# Nanobody mutations against Holliday junction resolvase RecU

The target, RecU: MEVIVMDDSLLGKKAEAKIKEWLDRPQDGYCFDRIPDQMTGFYGSKNICDFTLYIYPNKYYIESKATWQDRFDFSMLTEKQHTGLTEKSKIYGVYGVVIVLFATYKRAIVIDIREINRLIQSGRKSINIKTMDKIGLQYHEIETIPSRKELLDYTGGFQL

The starting nanobody, numbered sequentially along its chain: EVQLVESGGGLVQAGGSLRLSCAASGSTSNLIVTGWYRQAPGKQRVVVASILLADLIYYSNSVKGRFTISRDNAKNTVYLQMNSLKPEDTAVYYCWLGKYGSPDYWGQGTQVTVSS

All structures and binding outcomes here are computer predictions, not measurements.

## L52F/L53P

True or false: L52F/L53P is predicted to bind less tightly than the working design, initially the starting nanobody. True, far less tightly.

In the binder's CDR2, Leu52 rests against the target's Asn117 and Gln121, and Leu53 against His82, Thr83 and Thr86. The variant cannot be placed reliably. Phenylalanine's bulk or proline's constrained backbone may disturb this fit against helical residues.

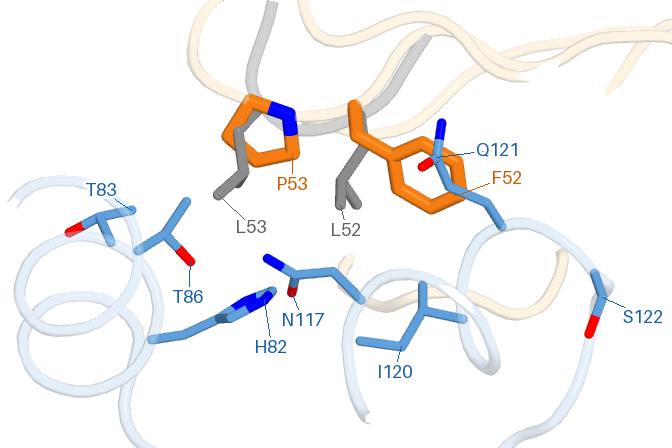
L52F/L53P overlaid on the earlier pose near His82 and Gln121, with old side chains gray, new ones orange and target residues blue. Here and below, any dashes link polar atoms that lie close in one sampled model; the description keeps to bonds found in a majority of the models.

## D55S/L56F

Is predicted binding worse after D55S/L56F? Yes, much worse.

CDR2's Asp55 forms a salt bridge with the target's Lys90, despite the like-charged Glu87 nearby, while Leu56 hydrogen-bonds through its backbone to Gln121. The new binding position is uncertain. Serine gives up the charge pairing and phenylalanine adds bulk, and either could matter.

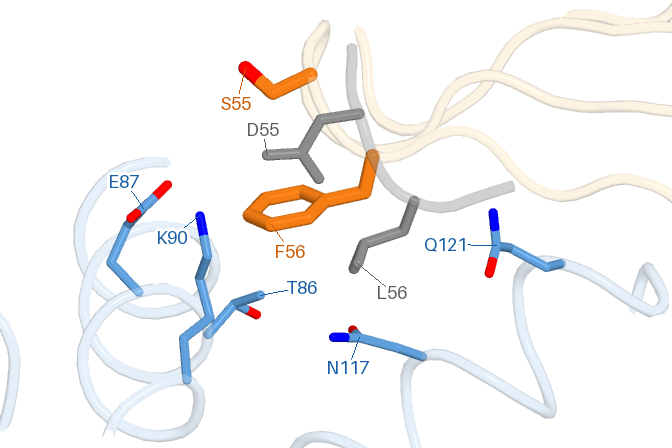
D55S/L56F near the target's Glu87, Lys90 and Gln121.

## L52I/L53A

Does L52I/L53A at least match the working design's predicted binding? No, it falls far short.

No dependable arrangement emerges. Isoleucine branches closer to the backbone than leucine, which may change the fit against the target's Asn117 and Gln121, and alanine offers less surface to His82, Thr83 and Thr86.

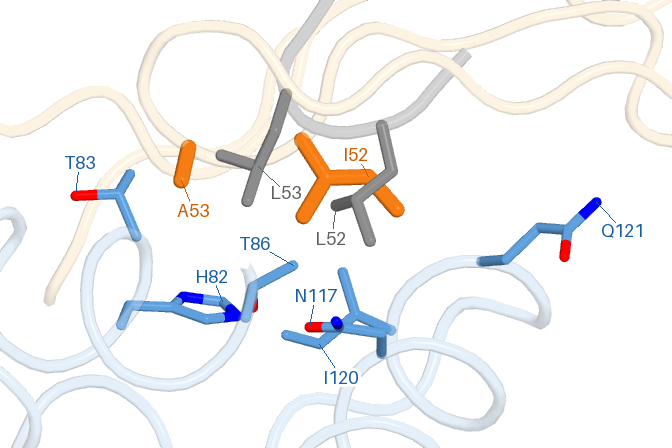
L52I/L53A near the target's His82, Thr86 and Gln121.

## L56I/Y58W

True or false: L56I/Y58W binds less tightly than the working design in the model. False; it is predicted to bind more tightly.

In CDR2, Ile56 keeps the backbone hydrogen bond to the target's Gln121. Tyr58 lay against Gln121, and the larger Trp58 reaches Ser122 too. The binder's Ser50 also gains a backbone hydrogen bond to Gln121. Fuller coverage of this patch may explain the gain, though neither mutation is tested alone. Both join the working design.

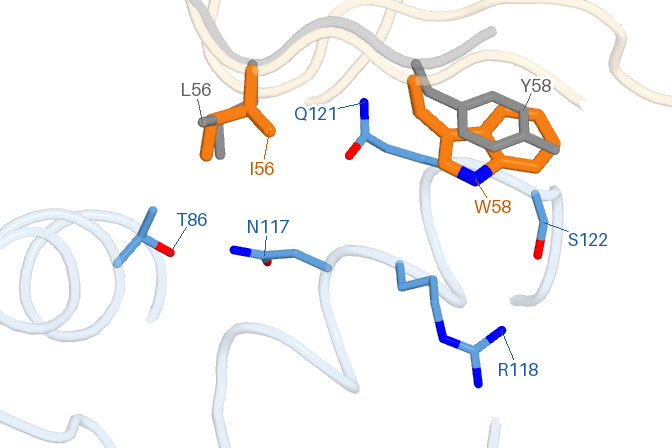
L56I/Y58W near the target's Asn117, Gln121 and Ser122.

## N30G/S102G

Is the nanobody expected to be a worse binder after N30G/S102G? Yes, by a wide margin.

Asn30 in CDR1 touches the target's Glu79, while Ser102 in CDR3 has no lasting partner. The model cannot settle on a complex. Glycines may loosen the loops, but these sparse contacts hardly explain such a drop.

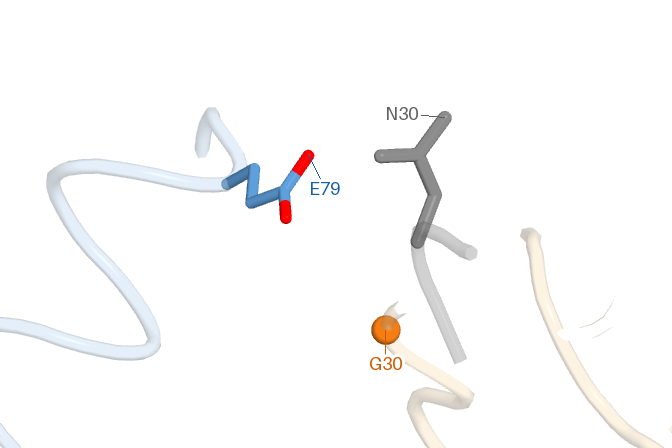
N30G overlaid on the earlier pose beside the target's Glu79.

## I51L/L52F

Does I51L/L52F meet the bar set by the working design? No, its predicted binding is far weaker.

CDR2's Ile51 only grazes the target's Gln121, whereas Leu52 now nestles against Asn117, Ile120 and Gln121. The variant's placement is unresolved. Phenylalanine again may be a poor fit, though it again comes with another mutation.

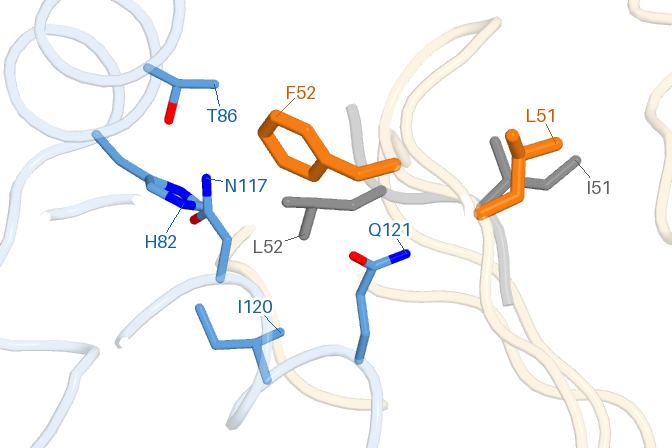
I51L/L52F overlaid on the earlier pose near the target's Ile120 and Gln121.

## Y100Q/D104E

True or false: Y100Q/D104E weakens predicted binding relative to the working design. True, and greatly.

In CDR3, Tyr100 lies against the target's Glu79 and His82 and hydrogen-bonds to His82, while Asp104 forms a salt bridge with Lys125. No trustworthy complex results. Glutamine lacks the ring's broad surface, and glutamate keeps the charge but may position it differently.

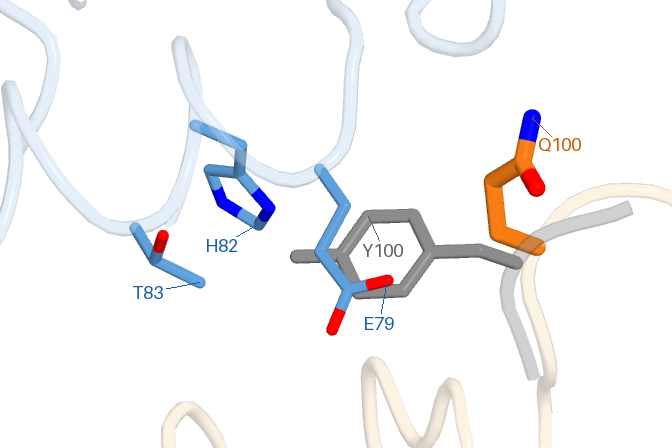
Y100Q overlaid on the earlier pose near the target's Glu79 and His82.

## L52Y/Y100R

Does L52Y/Y100R make a worse binder than the working design? Yes, far worse by prediction.

Where the variant sits is unclear. Tyrosine may crowd Leu52's place beside the target's Ile120. Arginine could in principle pair with Glu79, but it replaces the ring that lay against His82.

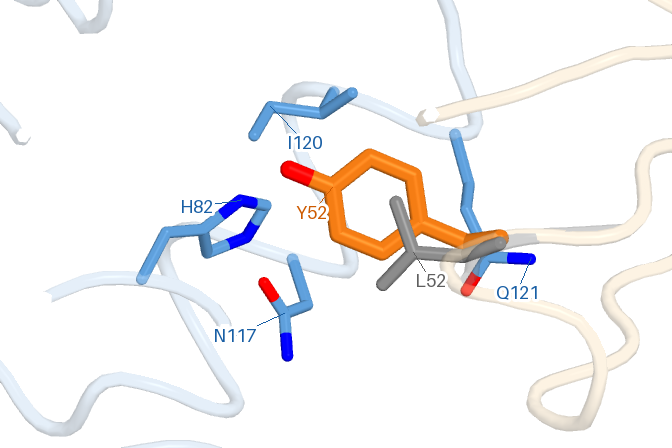
L52Y overlaid on the earlier pose near the target's Asn117, Ile120 and Gln121.

## L52T/Y100Q

Is L52T/Y100Q predicted to be at least as good as the working design? No, nowhere near.

The model finds no convincing placement. Threonine offers the target's Ile120 less nonpolar surface than leucine, and glutamine again removes the ring at His82. Since larger, smaller and equal-sized replacements for Leu52 all appear in weaker variants, its particular shape may matter.

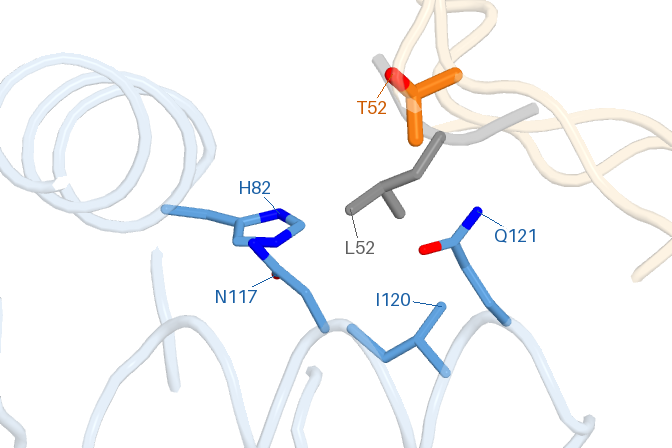
L52T overlaid on the earlier pose near the target's Ile120 and Gln121.

## L53R/Y100L

True or false: L53R/Y100L has lower predicted affinity than the working design. True, much lower.

Arg53 trades leucine's packing for a salt bridge with the target's Glu79 and hydrogen bonds to His82 and Thr83. Leu100 lies against Phe74, His82 and Ile120, losing tyrosine's Glu79 contact and His82 hydrogen bond. The binder's Leu52 also leaves Ile120. The new polar contacts apparently do not repay what this rearrangement costs.

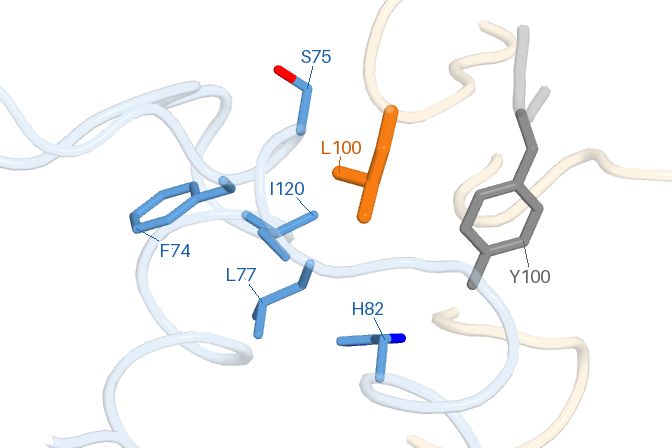
Y100L near the target's Phe74, His82 and Ile120, with the old binder overlaid on the new pose.

## I57Y/Y100K

Is modelled binding worse after I57Y/Y100K? Yes, substantially.

CDR2's Ile57 merely brushes the target's Gln121, so its contacts explain little, and the variant cannot be positioned with confidence. Lysine's charge might suit Glu79, but its flexible chain may be a poor substitute for Tyr100's ring against His82.

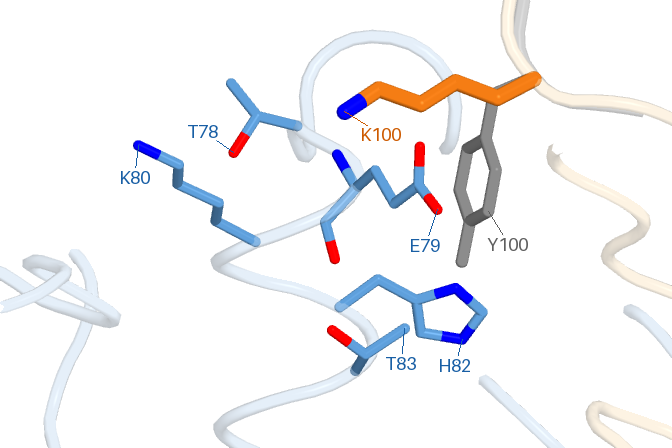
Y100K overlaid on the earlier pose near the target's Glu79 and His82.

## S50E/L52E

Does S50E/L52E hold its own against the working design? No, it is predicted to fall far behind.

CDR2's small Ser50 hydrogen-bonds with both the backbone and side chain of the target's Gln121, and Leu52 covers nonpolar Ile120. No reliable complex forms in the model. Burying glutamates here would probably be costly, since charges prefer water or an opposite charge.

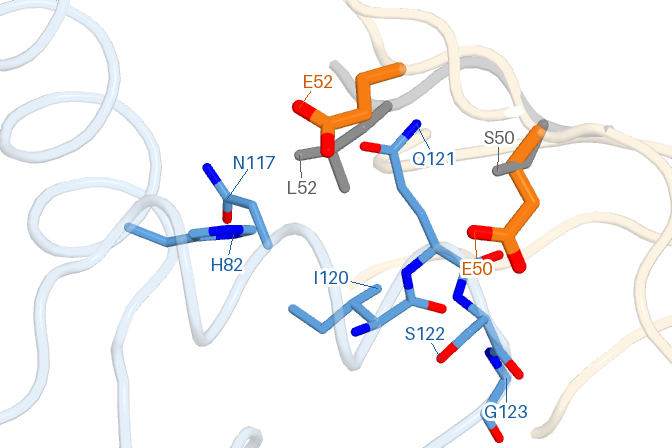
S50E/L52E overlaid on the earlier pose near the target's Ile120 and Gln121.

## L53I/Y100F

True or false: L53I/Y100F is expected to bind less tightly than the working design. True, far less, although both mutations are conservative.

The binding position becomes doubtful. Isoleucine reshapes the surface that Leu53 presents to the target's His82, Thr83 and Thr86. Phenylalanine keeps Tyr100's ring but lacks its hydroxyl, possibly costing the hydrogen bond to His82.

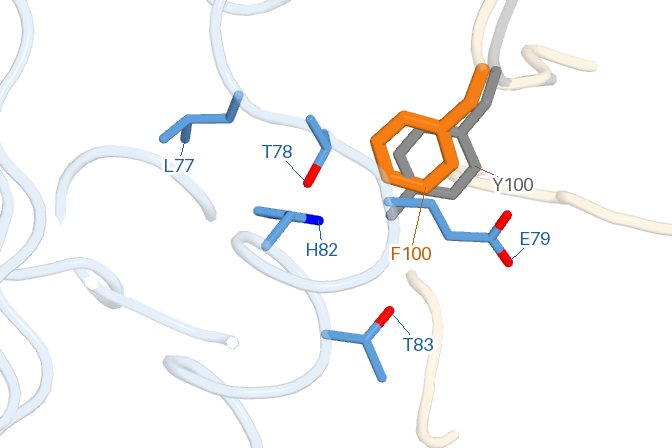
Y100F near the target's Glu79, His82 and Thr83.

## S50R/I51M

Does S50R/I51M leave the nanobody a worse predicted binder? Yes, a much worse one.

The model gives no clear placement. Like glutamate before it, arginine may be too large for Ser50's close approach to the target's Gln121. Ile51 has little contact to lose, though methionine could alter the loop's shape.

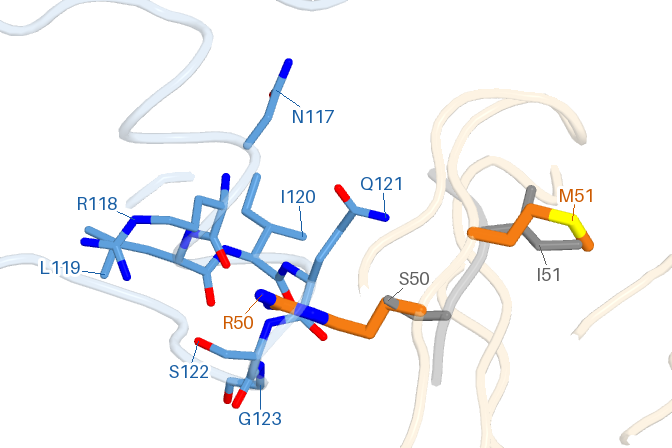
S50R/I51M overlaid on the earlier pose near the target's Gln121 and Ser122.

## G98R/G101S

Does G98R/G101S reach the working design's predicted binding? Yes, and surpasses it.

Neither CDR3 glycine has a steady target partner. Arg98 now hydrogen-bonds to the backbone of the target's Gly123 and Arg124 and lies along Lys125, while Ser101 still makes no lasting contact. Arginine's reach and hydrogen-bond donors plausibly suit this loop's backbone despite the positive side chains nearby, though serine could help by stiffening CDR3. Both mutations join the working design.

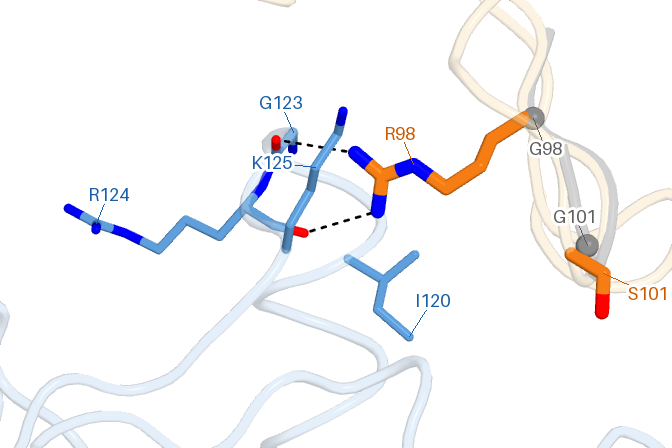
G98R/G101S near the target's Gly123, Arg124 and Lys125.

## N30G/Y100F

True or false: N30G/Y100F is computed to bind less tightly than the working design. True, by a large margin.

The binder's Asn30 now only skims the target's Glu79, while Tyr100 still engages Glu79 and His82. The variant's position is uncertain. A looser CDR1 or the missing hydroxyl could be responsible.

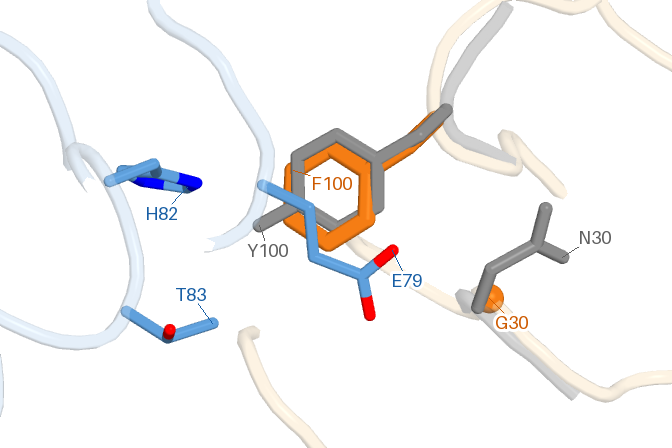
N30G/Y100F overlaid on the earlier pose near the target's Glu79 and His82.

## L53Y/Y100F

Is predicted binding worse after L53Y/Y100F? Yes, though less drastically than with the earlier Y100F variants.

Tyr53 keeps leucine's contacts with the target's His82 and Thr83 and hydrogen-bonds to His82, but loses Thr86. Phe100 leaves His82 and lies against Leu77, Thr78 and Glu79. Tyr53 may partly replace Tyr100's hydrogen bond without restoring the original packing.

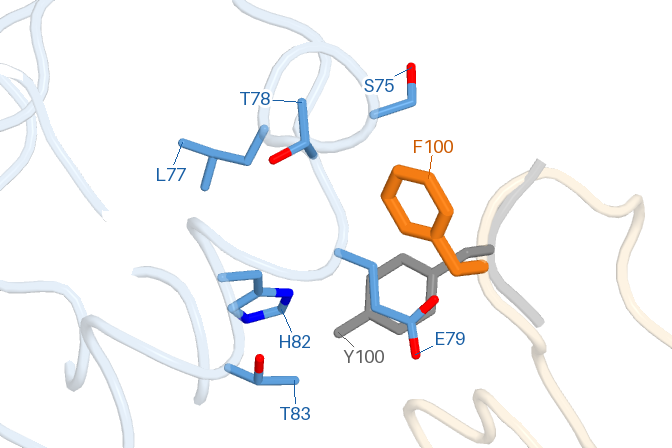
Y100F near the target's Leu77, Thr78, Glu79 and His82.

## L56I/Y58W/G98R/G101S

The best design overall carries these mutations. It has a confidently modelled interface and is predicted to bind far better than the starting nanobody.

Its sequence: EVQLVESGGGLVQAGGSLRLSCAASGSTSNLIVTGWYRQAPGKQRVVVASILLADIIWYSNSVKGRFTISRDNAKNTVYLQMNSLKPEDTAVYYCWLRKYSSPDYWGQGTQVTVSS

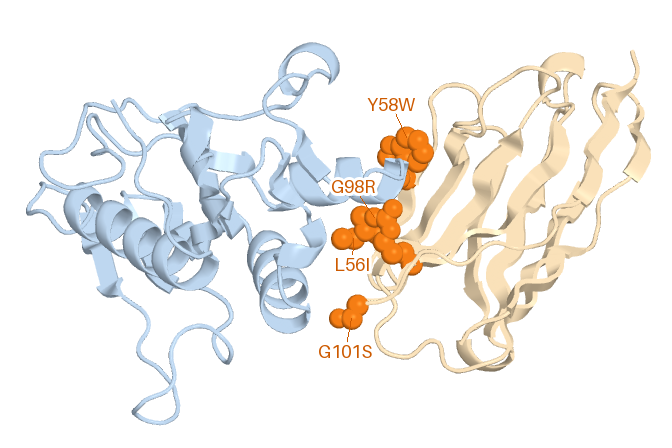
The final complex, with the target pale blue, the binder pale orange and side chains that differ from the start as orange spheres.

What does RecU want from a binder? Around its helical stretch from Asn117 to Ser122, the predictions favor close packing and hydrogen bonds to Gln121. The binder supplies a small Ser50, the backbone of Ile56, nonpolar Val33, Val47 and Leu52, and a broad ring at Trp58.

At the target's Glu79, His82, Thr83 and Thr86, they favor the binder's Leu53 for packing and Tyr100 for both a ring and a hydrogen bond. Acidic Asp55 and Asp104 pair with the target's Lys90 and Lys125, while Trp96 covers Gly123 and the long Arg98 reaches the loop's backbone.

The predictions argue against replacing the binder's Leu52, Leu53 or Tyr100, even conservatively, and against large charged residues at position 50 or glycine at 30. Because every trial pairs mutations, these individual preferences remain inferences. Both predicted gains keep the existing anchors and add contacts beside them.